Shaping a nanobody against a Methylococcales anti-sigma factor antagonist

A lysine on a strand stands out at this site, a positive charge on a surface otherwise made of hydrophobic side chains, amides and helical glutamates. It belongs to the target, an anti-sigma factor antagonist from Methylococcales. All structures and binding outcomes here are computed predictions, and none comes from an experiment.

Target sequence: MKIQIKTINGILFLVLEENRLDCRLAIDFKDKVSELVAEGSRLIILDLSAVDFIDSSGIGCLVTSLKLLGPQGRIVIWGLKAPVESMFKLTRMDRVFKLCSSEEQALQAVLN

Starting nanobody: EVQLLESGGGLVQPGGSLRLSCAASGRPIYLLTMAWFRQAPGKERELVSEIDLLGKITYADSVKGRFTISRDNSKNTLYLQMNSLKPEDTAVYYCNATRYSSFGEYNYWGQGTLVTVSS

Predicted starting complex, target first:
């Protein structure tokens, strides 16, 4: 799984460099987040701008990741391409995750 | 683009106080790690105090209990209250802002303001 990880002041900047977030990657993604949460991270900015496709396994791993962070945890997502954004809306995950159009907006949102 | 303008430096007697200000423009300071550095003659620049993105404050050991960093988000201004000043605190004080992104970090520096502590 190609992912860039940067931790700054307890904020995780995650860049998924895969074009699909599906059943093949969902376990690896969840396991990586679990490791990072164990190190103390609770605030995540997730860049999905490279992702062309997400399925129910991909959505499920994001929900599991949010649960791992606990009640004070946050995941803010930015950079969604239209097909992926449509999947979030169809599943109503736009009500669960804050979706932003830029990394700066995501940083602002995760800090509030 | 972040621009920083320090003020409030000057000459003060030992035991005196000064308050430094750093007016920031270009970005809200709550999206930046804000810090004060100082450079004494013949020495390297050193961290004095920092406020990170989560509001965590750090002080150099040499200034703990004497200096207080703060910010006013509505005025987009960083402050350094310096009490119980010593001759060792004589330096040019610089405001620093760090912008973080997934692509790197960008550092911005003010021009500096001179603080002289002398009898």
């Amino acid at each position: 799984m190609k992912i860039q990880i940067k931790t700054i002041n307890g904020i995780l900047f995650l860049v998924l460099e895969e074009n699909r977030l599906d059943c093949r990657l969902a376990i690896d993604f969840k396991d990586k987040v679990s490791e990072l949460v164990a190190e103390g991270s609770r605030l995540i900015i997730l860049d999905l701008s490279a992702v062309d496709f997400i399925d129910s396994s991909g959505i499920g791993c994001l929900v599991t990741s949010l649960k791992l962070l606990g009640p004070q945890g946050r995941i803010v997502i930015w950079g969604l391409k239209a097909p992926v954004e449509s999947m979030f809306k169809l599943t109503r995950m736009d009500r669960v995750f804050k979706l932003c159009s830029s990394e700066e907006q995501a940083l602002q949102a995760v800090l509030n | 683009e972040v621009q920083l303008l320090e003020s409030g430096g000057g000459l003060v007697q030992p035991g005196g106080s000064l308050r430094l200000s750093c007016a920031a423009s270009g970005r809200p300071i709550y999206l930046l790690t804000m810090a004060w550095f100082r450079q004494a003659p013949g020495k390297e620049r050193e961290l004095v105090s920092e406020i990170d993105l989560l509001g965590k404050i750090t002080y150099a050991d040499s200034v703990k209990g004497r200096f207080t960093i703060s910010r006013d988000n509505s005025k987009n201004t960083l402050y350094l209250q310096m009490n119980s000043l010593k001759p060792e605190d004589t330096a040019v004080y610089y405001c620093n802002a760090t912008r973080y992104s997934s692509f790197g970090e960008y550092n911005y520096w003010g021009q500096g303001t001179l603080v002289t502590v002398s009898s």

Numbering runs sequentially along each chain and follows no antibody scheme. In the starting model, the binder's CDR1 loop meets the target helix at E104, L107 and Q108, CDR2 rests against target N9 and I11, and CDR3 reaches target K6, I8 and E103.

Does S101T make the starting nanobody a weaker binder? No, it is predicted to be stronger, and this design becomes the current lead. Threonine keeps this CDR3 position's backbone hydrogen bond to target K6, while binder T33 loses its hydrogen bond to target N9. The contacts do not explain the gain, though a branched side chain may favor an extended backbone.

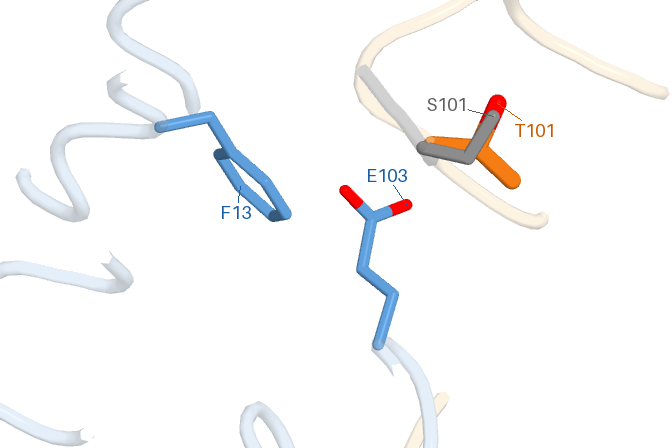
S101T near target F13 and E103, with the old side chain in gray, the new one in orange and target residues in blue. In every panel, a dashed line is a polar contact in that particular model; the text counts only contacts that most of the models share.

How does L53I alter the interaction? It greatly diminishes predicted binding, so leucine stays. In CDR2, L53 rests against target I11, whereas the isoleucine design cannot be placed reliably on the target. Both side chains are hydrophobic and equal in size, which suggests that branching next to the backbone fits poorly here.

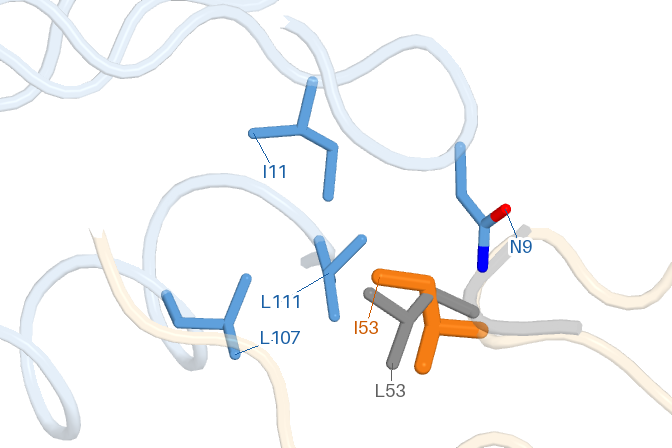
L53I with target N9, I11, L107 and L111.

If we make S102R, do we lose affinity? Yes, predicted affinity falls sharply, and the mutation is dropped. S102 in CDR3 hydrogen bonds to target E103 through both backbone and side chain, but with arginine no dependable binding arrangement emerges. A long, charged side chain may be hard to accommodate near hydrophobic target F13 and V15, even with a glutamate close by.

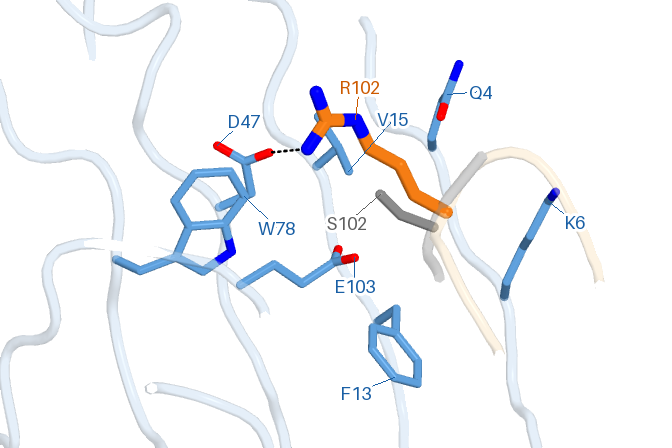
S102R among target residues including K6, F13, V15 and E103.

Which binds more tightly, Y30H or the current lead? Neither, as they are predicted to be about equivalent, and tyrosine is retained. Y30 in CDR1 lies against target Q108 and hydrogen bonds to it, while the smaller histidine only grazes target Q108 and L111. That hydrogen bond therefore seems to contribute little.

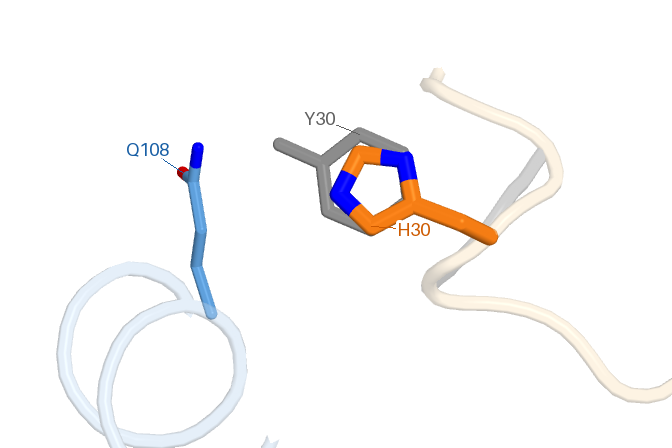
Y30H beside target Q108.

Should L54N be considered a downgrade? Yes, a large one in the prediction, and it is set aside. L54 in CDR2 sits against target N9 and I11, and the asparagine design has no trustworthy placement. A polar amide is probably a poor substitute for leucine as a cover for the target's isoleucine.

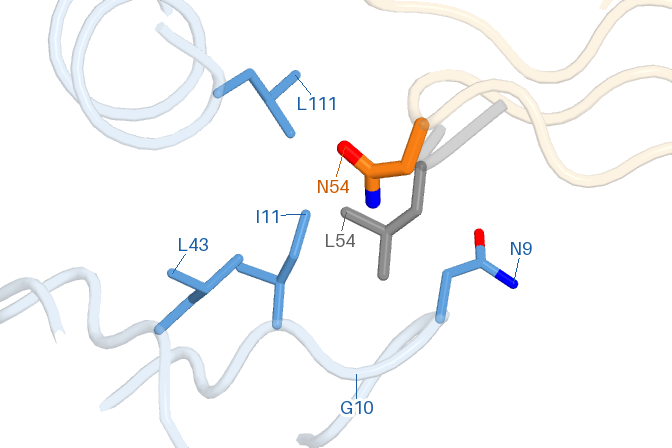
L54N laid onto the earlier design's pose, near target N9, I11, L43 and L111.

Does R27K/S102H/F103Y make this a weaker binder? Yes, it is predicted to be weaker, and none of these mutations is kept. In the current lead, R27 in CDR1 forms a salt bridge with target E104, binder S102 hydrogen bonds to target E103, and binder F103 brushes target K6. The new design's position on the target is uncertain, and the loss cannot be assigned to any one mutation.

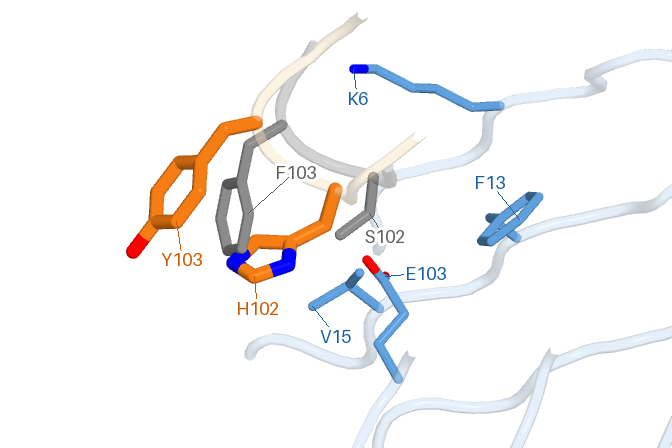
S102H and F103Y with target K6, F13, V15 and E103.

What does L31N do to the interaction? The modelled interaction is much diminished, so the current lead stands. L31 in CDR1 nestles against E104, L107 and Q108 on the target helix, and with asparagine no convincing complex forms. The likely cost is trading a nonpolar contact for an amide that is unfavorable to bury without hydrogen bond partners.

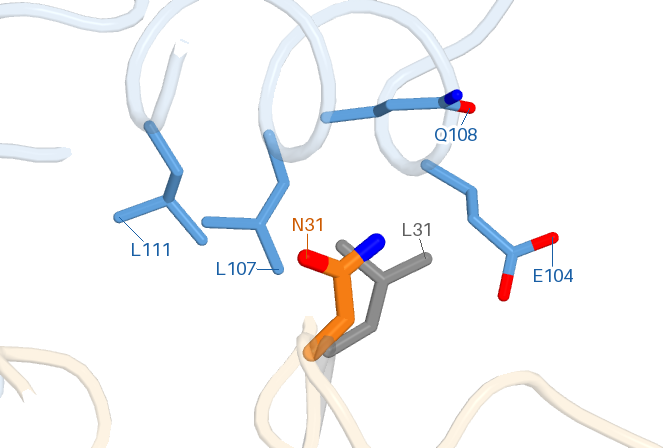
L31N superimposed on the earlier design's pose, with target E104, L107, Q108 and L111.

Do we lose affinity with S102D? Yes, computed affinity drops steeply, and serine stays. Serine's hydrogen bonds to target E103 give way to a model with no settled binding position. Aspartate cannot donate a hydrogen bond as the hydroxyl does, and its negative charge would plausibly repel that glutamate.

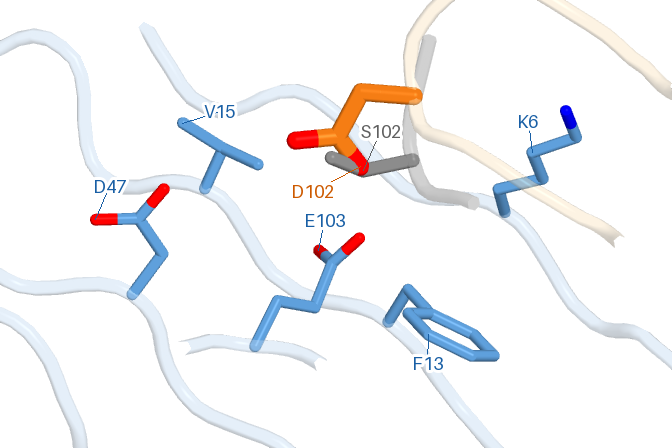
S102D laid onto the earlier design's pose, near target K6, F13, V15 and E103.

Between F103R and the current lead, which holds the target more tightly? The F103R design does in the prediction, and it takes over as the current lead. Phenylalanine at this CDR3 position only skims target K6, and arginine makes similarly light contact with target K6 and V15. Next door, however, binder G104 gains a backbone hydrogen bond to target K6, so the benefit may come from how the loop sits.

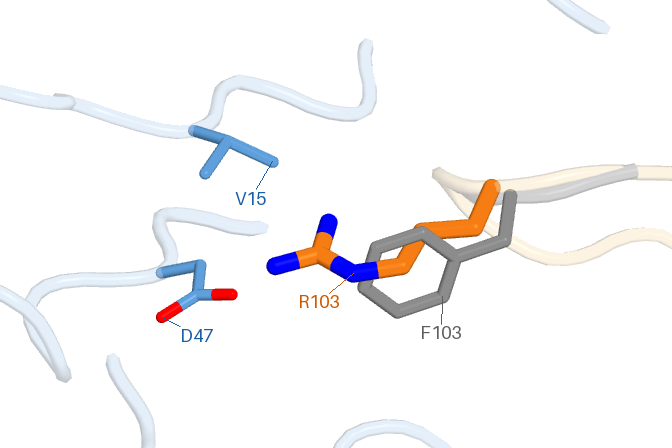
F103R with target V15 and D47.

Is D52Y a step down from the current lead? Yes, it is a predicted downgrade, and aspartate remains. Either residue at this CDR2 position leans on target N9. With tyrosine, binder L54 gains contact with target G10, while binder G104 loses its backbone hydrogen bond to target K6. The bulky ring may shift the binder without adding a useful interaction of its own.

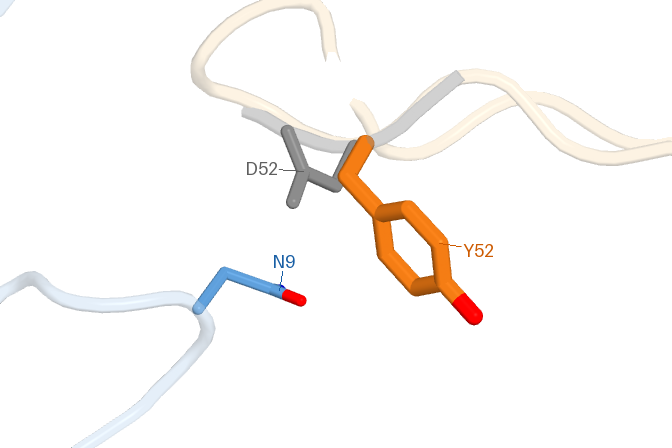
D52Y beside target N9.

Does E105D weaken the binder? No, it is predicted to bind far more strongly, and becomes the current lead. E105 in CDR3 hardly meets target K6, whereas aspartate forms a salt bridge with it. The charge is unchanged, so the shorter side chain probably positions its carboxylate better. The gain comes even though binder G104 loses its backbone hydrogen bond to the same lysine.

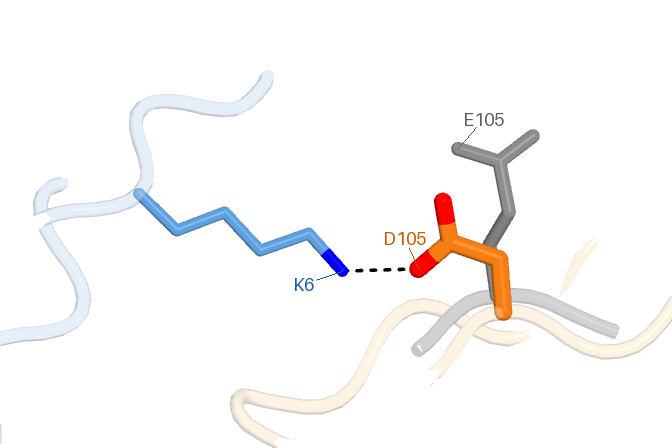
E105D beside target K6.

How does M34I change the interaction? It leaves predicted binding essentially unaltered and is not carried forward. Neither methionine nor isoleucine at this CDR1 position makes lasting contact with the target, which fits a neutral exchange of hydrophobic side chains outside the interface.

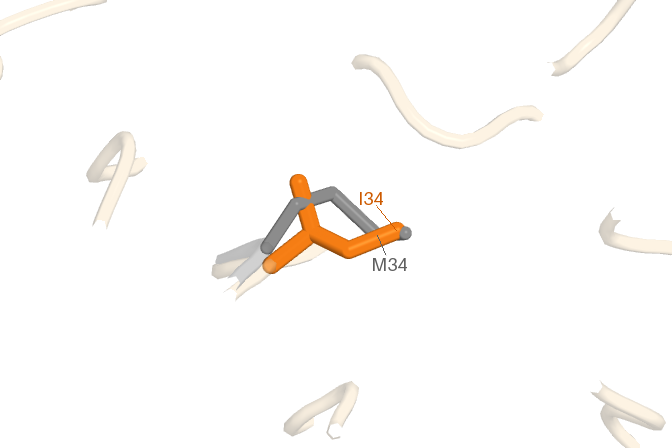
M34I, with no target residue close enough to be drawn.

If we make L31I/R99Y/G104R, does affinity fall? No, predicted affinity rises, and all three mutations enter the current lead. Binder I31 keeps leucine's contacts with target E104, L107 and Q108 and adds L111. In CDR3, R99 has no steady partner, but Y99 lies against target E104 and L107, while R104, like the glycine before it, only grazes target K6. Binder Y30 and L53 also reach target L111, although Y30 gives up its hydrogen bond to target Q108. Fuller coverage of the helix is a plausible cause, but no single mutation can take the credit.

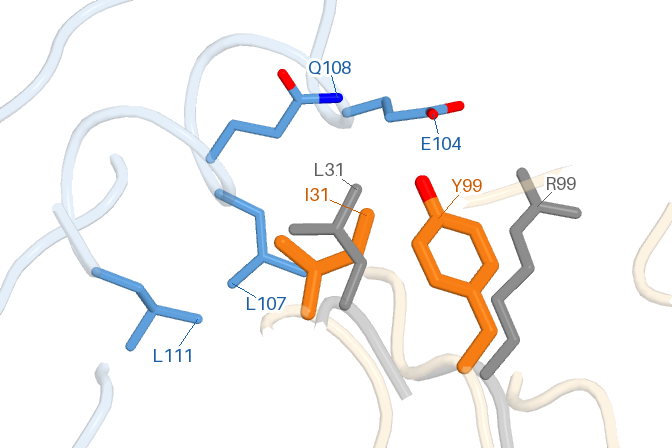
L31I and R99Y with target E104, L107, Q108 and L111.

Which is the tighter binder, R27N/L53A/T101S or the current lead? The current lead, by a wide predicted margin, so it stays. Binder N27 has a hydrogen bond to target E104 in place of arginine's salt bridge and packing. Binder A53 still touches target L111 but no longer I11, and binder S101 keeps the backbone bond to target K6.

Elsewhere, binder L54 also loses target I11, and binder I31 and Y99 lose target E104. New contacts from binder P28, T33 and L54 to target Q108, N9 and G10, respectively, do not compensate. A looser hold on target I11 and E104 may explain the result, though the mutations' effects cannot be separated.

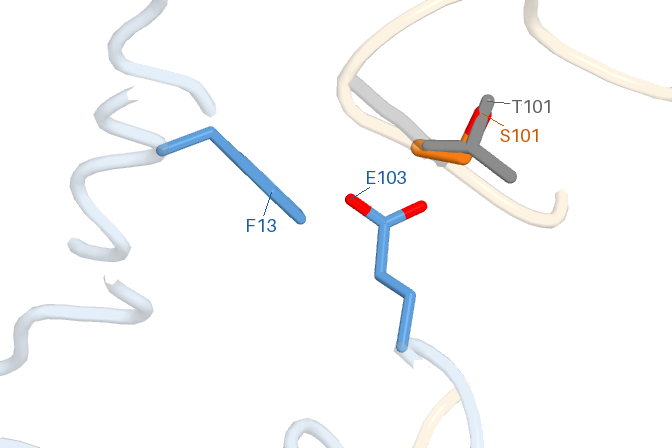
T101S with target F13 and E103.

Does Y99D count as a downgrade? Yes, the predicted loss is large, and tyrosine is kept. Binder Y99 covers target E104 and L107, while the aspartate design finds no reliable placement. Removing the ring and putting a negative charge near a glutamate and a leucine probably costs both packing and electrostatic fit.

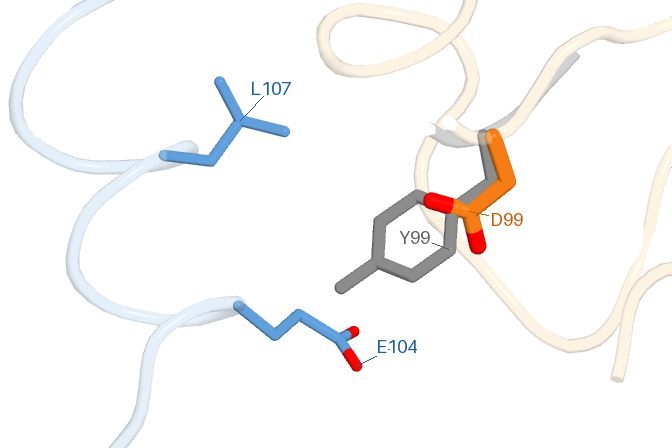
Y99D superimposed on the earlier design's pose, with target E104 and L107.

Is the binder weaker with S102F? No, just about equivalent in the prediction, so the current lead is unchanged. Binder S102 now touches target F13 as well as bonding to target E103. Phenylalanine keeps the backbone bond, loses the side-chain bond and spreads across target Q4, I5, K6, F13 and V15. The wider contact may roughly repay the loss of the hydroxyl.

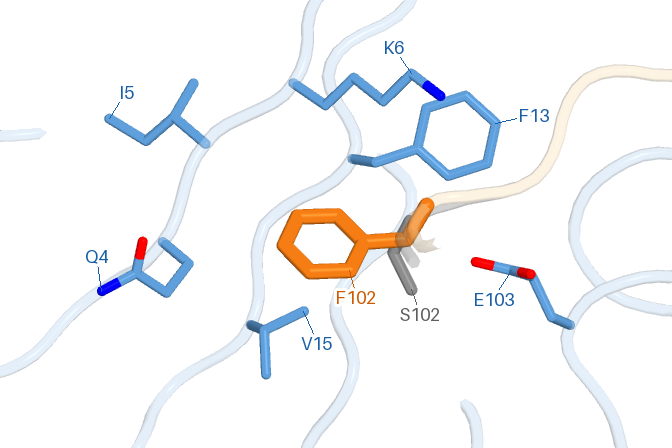
S102F with target Q4, I5, K6, F13, V15 and E103.

What effect does S102L have on the interaction? Predicted binding is diminished, and the mutation is not adopted. Leucine keeps the backbone bond to target E103 and the contact with target F13, but adds only target V15. That smaller patch seems too little to offset losing serine's side-chain hydrogen bond.

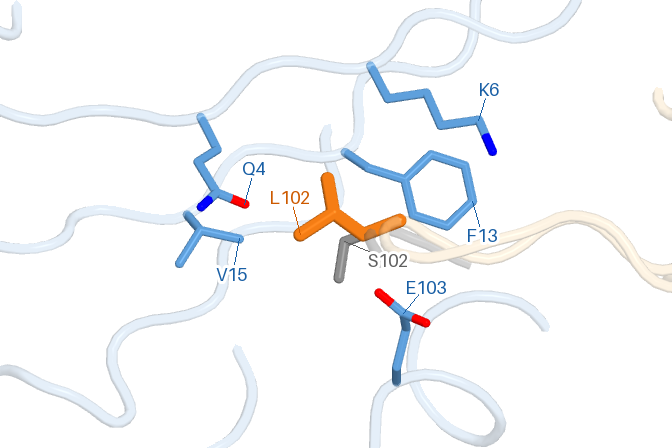
S102L with target Q4, K6, F13, V15 and E103.

Does P28D cost us affinity? No, predicted affinity is about the same, and proline stays. P28 in CDR1 scarcely reaches target Q108, whereas aspartate hydrogen bonds to it. Such a bond may be worth little if water can satisfy both partners equally well.

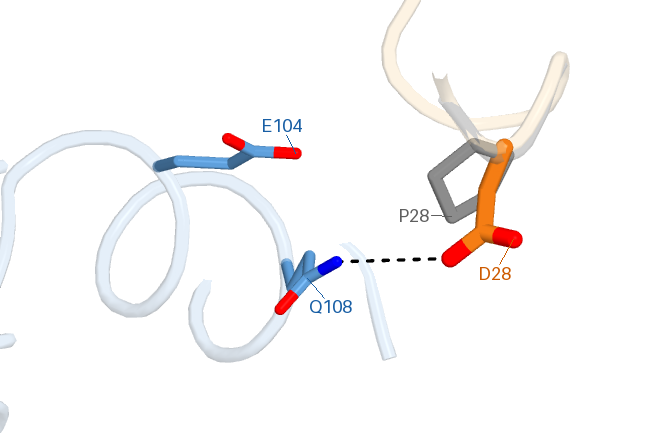
P28D with target E104 and Q108.

Of S102M and the current lead, which binds more tightly? Neither, since their predicted binding looks equivalent, and serine is retained. Methionine gives up the side-chain hydrogen bond to target E103 but keeps the backbone bond, and extends beyond target F13 to Q4, I5, K6 and V15. This is the same footprint as phenylalanine's, and apparently the same even trade.

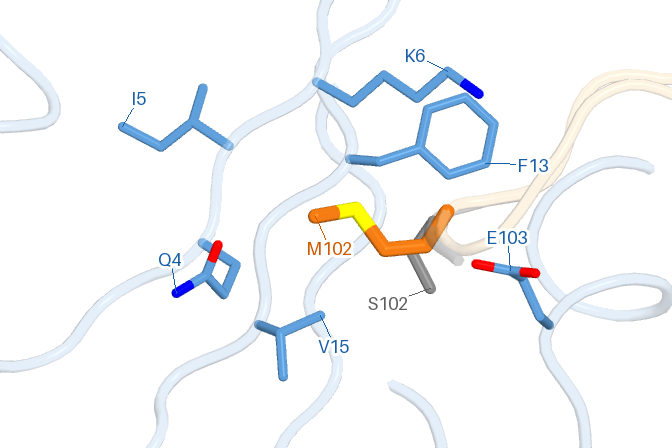
S102M with target Q4, I5, K6, F13, V15 and E103.

The best design overall carries L31I/R99Y/S101T/F103R/G104R/E105D. It is predicted to bind far better than the starting nanobody, and its interface is modelled with confidence.

Final sequence: EVQLLESGGGLVQPGGSLRLSCAASGRPIYILTMAWFRQAPGKERELVSEIDLLGKITYADSVKGRFTISRDNSKNTLYLQMNSLKPEDTAVYYCNATYYTSRRDYNYWGQGTLVTVSS

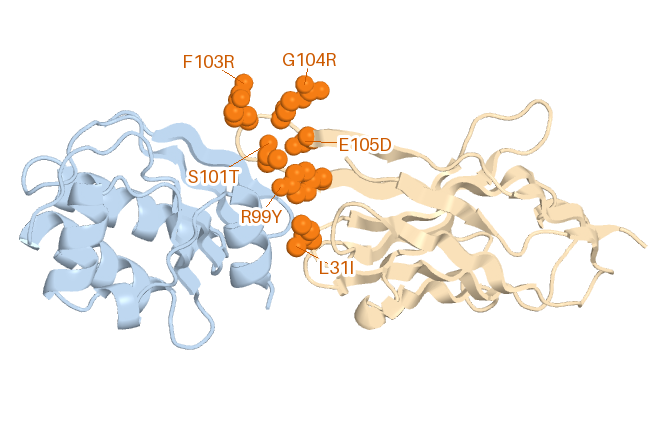
The whole final complex, with the target in pale blue, the binder in pale orange and side chains that differ from the start as orange spheres.

What, then, does this target want from a binder? Along the target helix from E104 to L111, the predictions favor hydrophobic and aromatic cover from binder Y30, I31 and Y99, with binder R27 pairing with target E104. Over target I11 they favor leucines at binder positions 53 and 54, beside a compact D52 that meets target N9. Along the strand, binder Y100 rests on target I8, and target K6 is best served by a backbone bond from T101 and a salt bridge from the short, acidic D105. Arginine is preferred to phenylalanine at binder position 103. Position 102 suits either serine, which bonds to target E103, or phenylalanine or methionine, which reach across the strands.

The predictions argue against asparagine at binder positions 31 and 54, isoleucine at 53, tyrosine at 52, aspartate at 99, and arginine, aspartate or leucine at 102. Hydrogen bonds to target Q108 appear to matter little, so the predictions favor keeping the hydrophobic contacts intact and placing charges where they meet a partner directly.